# Side-chain substitutions at a nanobody interface with mouse TIFAB

An exposed strand leucine, with a tyrosine and a glutamate as its sequence neighbours, marked the binding site on mouse TRAF-interacting protein with FHA domain-containing protein B (TIFAB). Elsewhere the site mixed basic side chains with hydrophobic ones. The binder was a 123-residue nanobody. All structures were computed, and the effect of each substitution was inferred from the predicted interface rather than measured.

Target sequence: MERPLTVLQVSLYHPTQGPVAFAHVPQQLQHDASRLLVGRGQNTHLQLQLPQLSRYHLSLEPYLEKGSSLLAFCLKVLTRKSCVWVNGLPLRYLEQVPLGTINRISFSGIQMLVRKEGGASLETFVCYFHLSPSPLIYRPKAQETDE

Starting nanobody: EVQLVESGGGLVQPGGSLRLSCAASGFTFRFEDMSWVRQAPGKGLEWIGVIDLEGITLYNPSLKSLVTISRDNSKNTLYLQMNSLRAEDTATYYCARALGLSPPGEPGGFGIWGQGTTVTVSS

Backbone model:
Amino acid sequence: MERPLTVLQVSLYHPTQGPVAFAHVPQQLQHDASRLLVGRGQNTHLQLQLPQLSRYHLSLEPYLEKGSSLLAFCLKVLTRKSCVWVNGLPLRYLEQVPLGTINRISFSGIQMLVRKEGGASLETFVCYFHLSPSPLIYRPKAQETDE
Amino acid sequence: EVQLVESGGGLVQPGGSLRLSCAASGFTFRFEDMSWVRQAPGKGLEWIGVIDLEGITLYNPSLKSLVTISRDNSKNTLYLQMNSLRAEDTATYYCARALGLSPPGEPGGFGIWGQGTTVTVSS
Repeated sequence: MERPLTVLQVSLYHPTQGPVAFAHVPQQLQHDASRLLVGRGQNTHLQLQLPQLSRYHLSLEPYLEKGSSLLAFCLKVLTRKSCVWVNGLPLRYLEQVPLGTINRISFSGIQMLVRKEGGASLETFVCYFHLSPSPLIYRPKAQETDE
Repeated sequence: EVQLVESGGGLVQPGGSLRLSCAASGFTFRFEDMSWVRQAPGKGLEWIGVIDLEGITLYNPSLKSLVTISRDNSKNTLYLQMNSLRAEDTATYYCARALGLSPPGEPGGFGIWGQGTTVTVSS
């Protein structure tokens, strides 16, 4: 039986600047099993238009766990300017953590919810992007954006 | 298929210098962070440093004065320059892709490694 494609469901929210910030976010993106770059830069795969973002701000990094036939992902911080919060954990430059099934990520006023679904394809994955009209993380954002 | 091939190791006298190379293929080198690590005989792995996709470096503080990491994206090649070598620098040297840090700033294990090149420092 052929296994389904690995899917990331990615919801995005910004309280005031969503239309500008997410203007270039596609409805979907199929990507090979290499790092997915997120940032303000034109060479990123998920381009977000906020001036406080670094050109390369963070990445989603696929990997194979030893003995696994399923893609796993970690988040790595590429910005030197601020931290990125993953499930309440502040990450700084070059720090990374593995992602679970549902991941609450905040950075520079953006909330990003990443849900992993499916998972048989090892060579590609697909992201579906959703722009949320309401908050995804209900804690004060200033406490999670920069210390 | 991802491949990392280290070269440039060999025998060198104390006080000498050596430049190691790492040829990369099978991925978009210019978009990746690259690291050097080493393993002395009978010892665990020691992180040397990292160079990010924009060329910014971060080094192990104990080795910072001895090493320089650089990259040439046009040649898909990572370099490690080592100077003032001592017997304790005898090790197998590996390049790695995508090796990050675990919070709070400790080397993590999510990288892909080469086969290594051996450096021996002896008189």

Residues are numbered sequentially along each chain, not by an antibody scheme. In the starting model, Phe31 and Asp33 of the binder's first binding loop, CDR1, met target Arg35, Leu37 and Lys76. CDR2 lay against target residues including Arg55, Tyr56, Arg80 and Tyr93. CDR3 paired through its backbone with the target strand that carried the exposed leucine, Leu94.

## The CDR3 turn

Should S102N and P104G be made together, the prediction ran, recognition of the target would improve. Binder Asn102 only grazed the target, as the serine had. Gly104, however, formed a backbone hydrogen bond to target Glu95, which the proline had merely brushed, and binder Pro103 exchanged its packing on Glu95 for target Leu89. Glycine has the amide hydrogen and flexibility that proline lacks, which may have helped the loop settle, but neither substitution was tested alone. Both were carried into the running best.

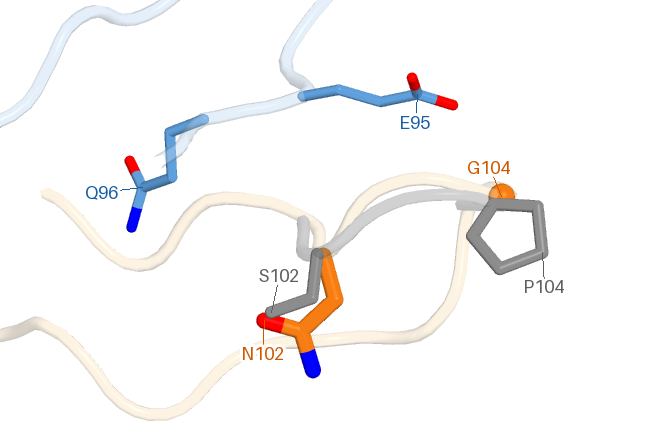
S102N and P104G near target Glu95 and Gln96, with old side chains in gray, new ones in orange and target residues in blue. Only one of the repeated predictions is pictured each time, with dashes for its possible hydrogen bonds; the text counts only contacts that most of the models share.

## CDR1, CDR2 and the target's arginines

Predicted affinity following F31L, with the running best as reference, probably decreased. Leucine preserved both the backbone hydrogen bond to target Arg35 and the packing against target Leu37, so the contacts offered no explanation. Phe31 stayed in the binder.

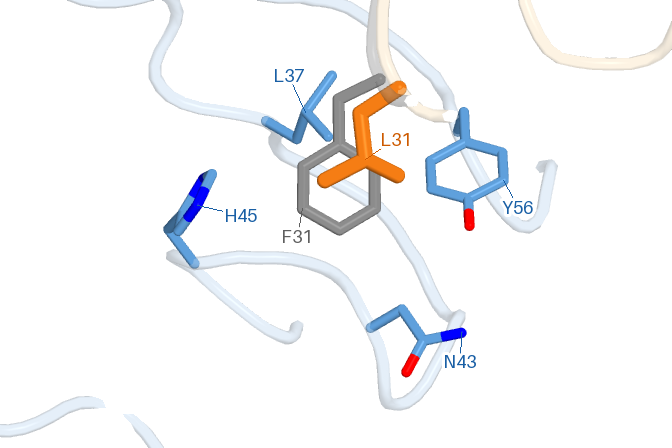
F31L with target Leu37, Asn43, His45 and Tyr56.

Set against the running best, the I56R variant was computed to be about equivalent. Arginine lay along target Arg80 as isoleucine had, but brought like charges together. Added packing of binder Asp52 on target Tyr93 and binder Leu58 on target Leu94 may have offset any repulsion. The substitution was not kept.

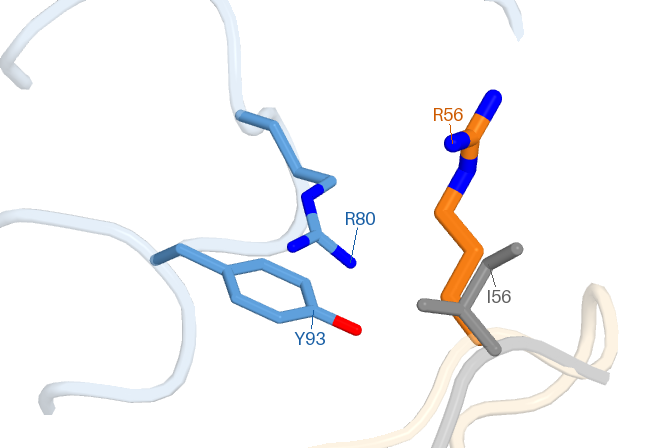
I56R with target Arg80 and Tyr93.

Scoring E32D with I56E suggested essentially unchanged binding in the model. The shorter Asp32 kept a salt bridge to target Arg35 but no longer packed against it, while Glu56 added a salt bridge to its packing on target Arg80. Smaller gains appeared around CDR2 and losses in CDR3. Charge pairing with Arg80 thus brought no net benefit in this combination, and neither substitution was retained.

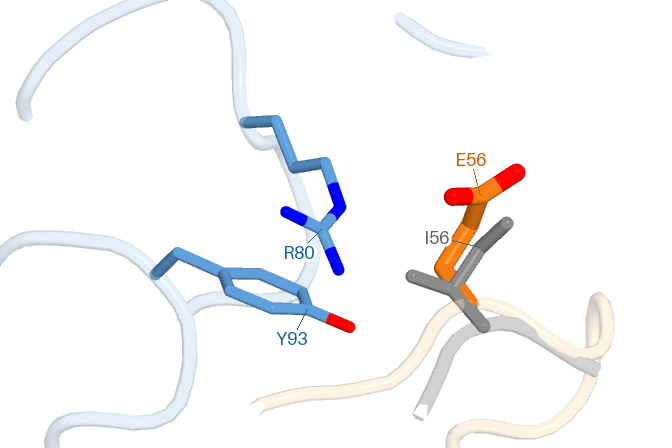
I56E with target Arg80 and Tyr93.

## CDR3 along the target strand

G100M and L101R in the binder greatly weakened predicted binding. Met100 packed against target Gln96, where glycine had made little contact. Arg101 still lay on target Leu94 and Glu95 and gained a hydrogen bond to the backbone of target Tyr93, but its own backbone paired only with Gln96, having lost Leu94. Disturbed strand pairing was a plausible cause, whether it arose from bulk at 100 or a long charged side chain at 101. Both were discarded.

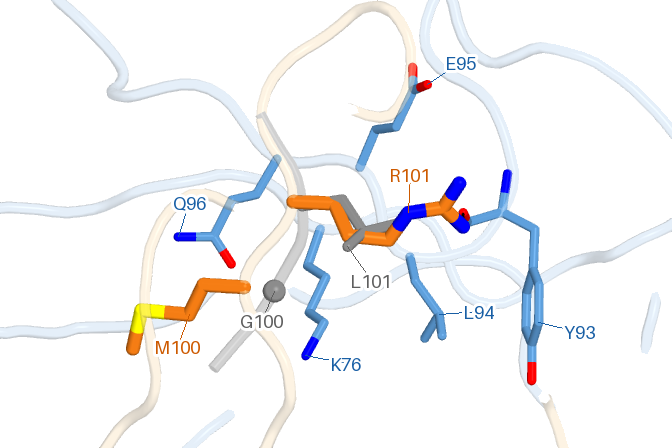
G100M and L101R with target Lys76 and Tyr93 through Gln96.

Were L101F and F110L introduced together, recognition of the target was expected to continue largely unaltered. Phe101 reproduced the leucine's packing and its backbone pairing with target Leu94 and Gln96, suggesting room for a larger hydrophobic residue. Leu110 gave up the phenylalanine's contacts with target Tyr63 and Gln96, while binder Gly100 gained a backbone hydrogen bond to Gln96. The running best stood.

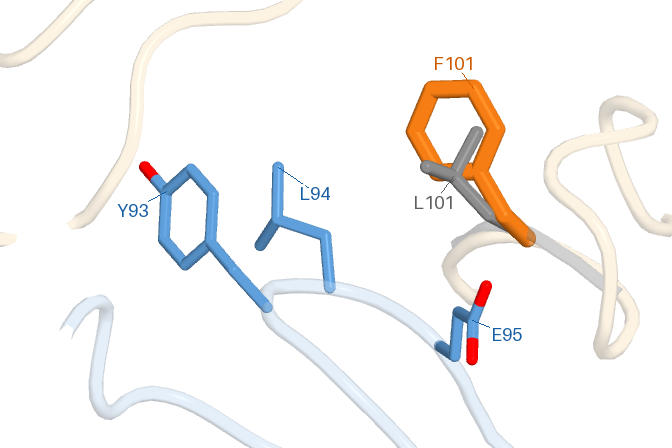
L101F with target Tyr93, Leu94 and Glu95.

Compared with the running best, I56R with P103L was computed to be worse. Arg56 now sat near the like charges of both target Arg55 and Arg80. Leu103 kept the proline's contacts with target Leu89 and Leu91 but not Val97, and binder Gly104 and Gly105 lost their backbone hydrogen bonds to target Glu95. Since I56R alone had been neutral, loss of the proline's rigid ring was the likelier cause, although the two could have interacted. Neither was kept.

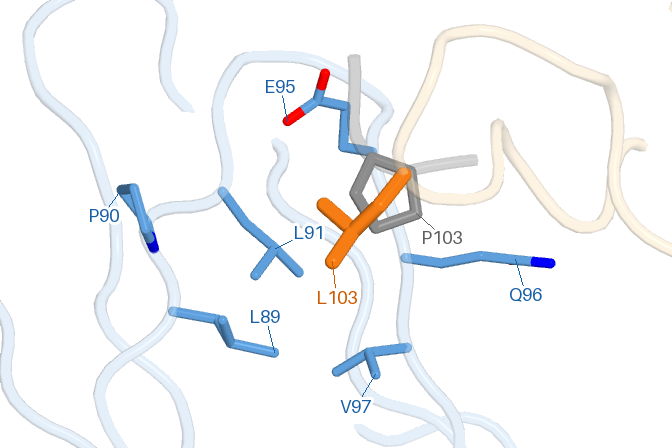
P103L with target Leu89, Leu91, Glu95 and Val97.

Scoring P103L with F110L pointed to far poorer predicted binding. Leu103 left the hydrophobic patch of target Leu89, Leu91 and Val97 for Glu95, and binder Leu101 lost its packing on target Leu94 and Glu95. Leu110 this time held on to target Tyr63 and Gln96 and also reached Cys74. The result again suggested that proline shaped the loop, though its share of the loss was not isolated. The variant was dropped.

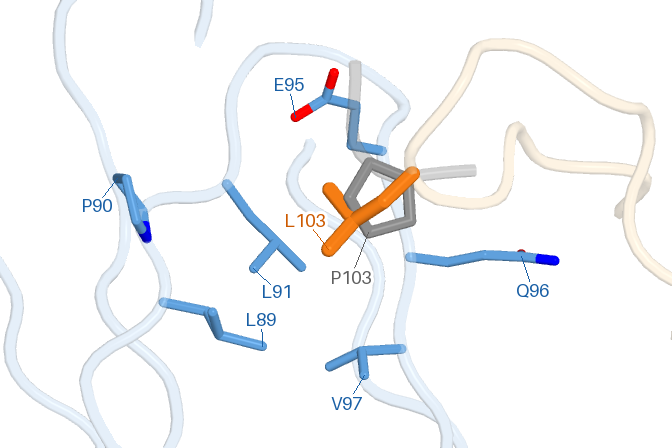
P103L with target Leu89 through Leu91 and Glu95 through Val97.

## Around target Arg55 and Lys76

E54Y in the binder slightly weakened modelled binding. Glutamate had formed a salt bridge with target Arg55 and rested on Tyr56. Tyrosine packed against both and hydrogen-bonded to their backbones, but these neutral contacts apparently did not quite replace the charge pair. Glu54 was retained.

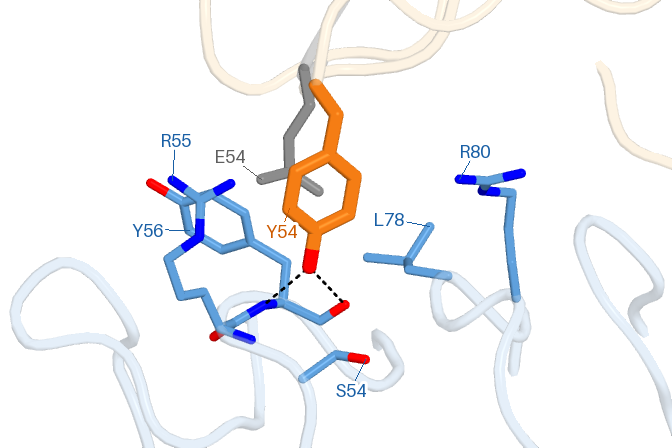
E54Y with target Ser54, Arg55, Tyr56, Leu78 and Arg80.

Should A98F be made, the model indicated, recognition of the target would improve. In the running best, binder Ala98 only skimmed target Glu61, Lys76 and Gln96. Phenylalanine reached target Leu94, and the backbones of binder Phe98 and Leu99 hydrogen-bonded to Lys76, although binder Gly105 lost its bond to target Glu95. The ring probably helped by covering exposed hydrophobic surface that a methyl group could not reach. A98F joined the running best.

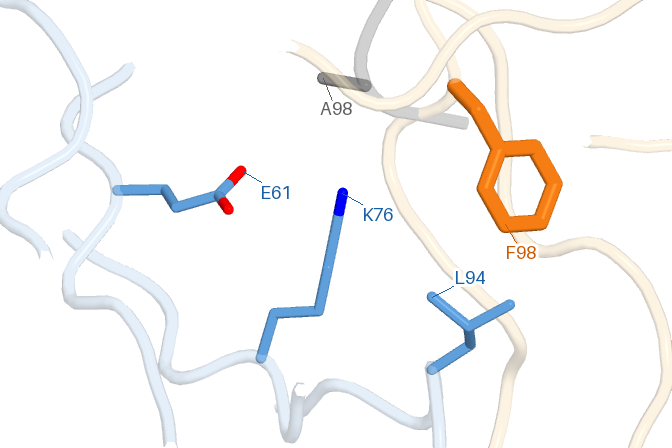
A98F with target Glu61, Lys76 and Leu94.

## Target Leu37 and the wider interface

Predicted affinity following F31M and L53V fell far below that of the running best. Met31 kept the contacts with target Arg35 and Leu37 and added Asn43. The shorter, β-branched Val53 still touched target Tyr56 but no longer reached Leu37, and binder Pro103 slipped off target Leu91. Poorer cover of Leu37 may have contributed, but the substitutions were not separated. Both were rejected.

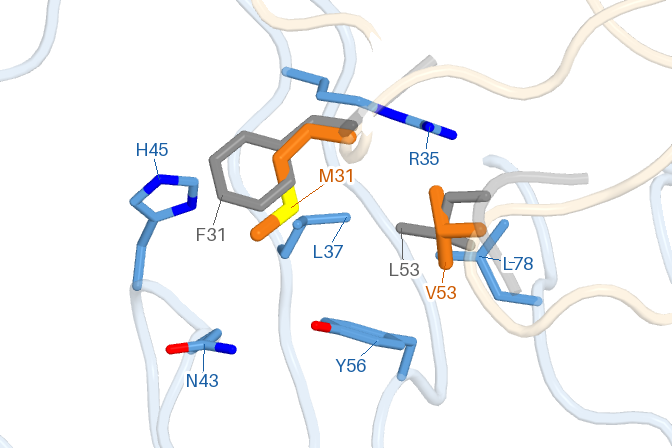
F31M and L53V with target Arg35, Leu37, Asn43 and Tyr56.

Against the running best, which now carried Phe98, I56R was computed to be roughly equivalent. Arginine again took over the isoleucine's packing on target Arg80 despite their like charges. Binder Glu54 lost its salt bridge to target Arg55, while binder Thr57 gained a backbone hydrogen bond to Arg80 and binder Val50 met target Leu94. These shifts may have cancelled out, and Ile56 remained.

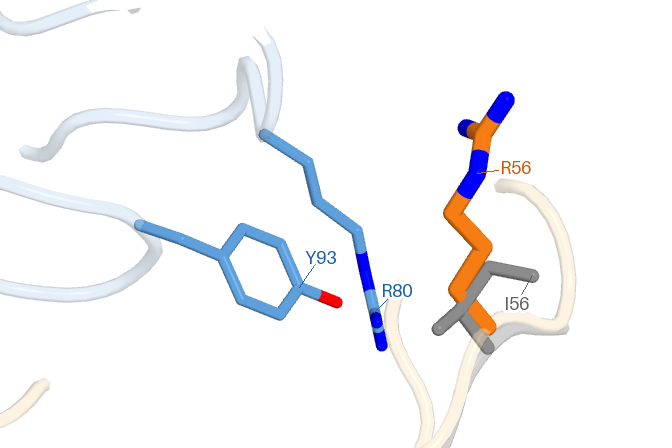
I56R beside target Arg80 and Tyr93.

Scoring F31L with L101I suggested slightly poorer binding in the model. Leu31 kept its backbone bond to target Arg35 but lost the packing on Leu37. Ile101 preserved the leucine's strand contacts, yet binder Pro103 came away from target Leu91 and Val97, and binder Gly104 lost its bond to target Glu95. Branching next to the backbone at 101 may have displaced the turn, although the pair left this uncertain. The variant was not adopted.

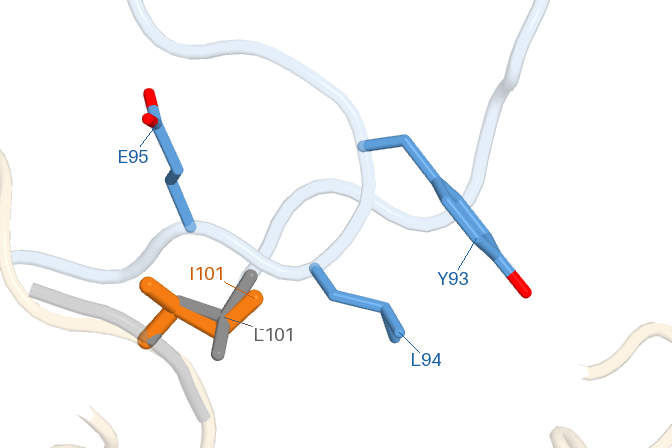
L101I with target Tyr93, Leu94 and Glu95.

F31L alone in the binder slightly strengthened predicted binding. Leu31 retained the backbone hydrogen bond to target Arg35 and gave up the phenylalanine's packing on target Leu37, so the contacts did not account for the gain. The same substitution had probably been unfavorable before A98F, suggesting an effect that was marginal or dependent on the rest of the sequence. It was carried forward.

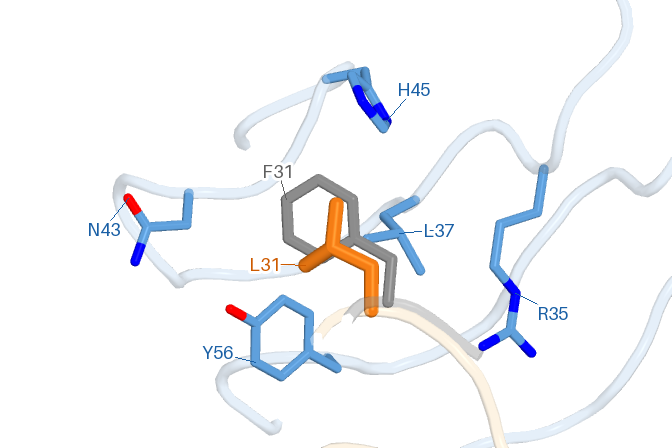
F31L with target Arg35, Leu37, Asn43, His45 and Tyr56.

## The whole interface

The best design overall combined F31L, A98F, S102N and P104G. It was predicted to bind far better than the starting nanobody, and its interface was modelled with confidence.

Final nanobody: EVQLVESGGGLVQPGGSLRLSCAASGFTFRLEDMSWVRQAPGKGLEWIGVIDLEGITLYNPSLKSLVTISRDNSKNTLYLQMNSLRAEDTATYYCARFLGLNPGGEPGGFGIWGQGTTVTVSS

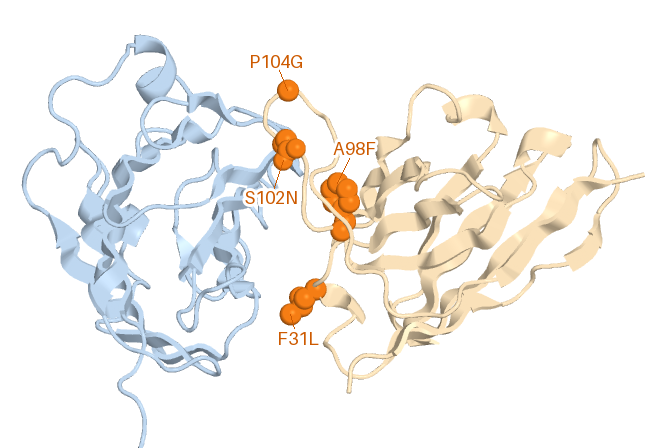
The final complex, with the target in pale blue, the binder in pale orange and the side chains that differ from the start as orange spheres.

The predictions favored a CDR3 that paired with the target's Leu94 to Gln96 strand and covered the hydrophobic surface around it. In the binder, this meant phenylalanine at 98 over target Leu94, leucine or perhaps phenylalanine at 101, and proline at 103 against target Leu89 and Leu91. Glycine at 104, introduced together with Asn102, offered its backbone to target Glu95.

In the other loops, the favored design placed acidic residues against basic ones: binder Asp33, which was never varied, against target Arg35 and Lys76, and binder Glu54 against target Arg55. Binder Leu53 spanned target Leu37 and Tyr56. Binder position 56 tolerated hydrophobic and charged side chains, while position 31 held its backbone bond without a consistent side-chain preference.

The predictions argued most clearly against variants that replaced binder Pro103, combined Met100 with Arg101, or paired Met31 with a shortened side chain at 53. They argued more mildly against trading the charge at binder position 54 for a tyrosine.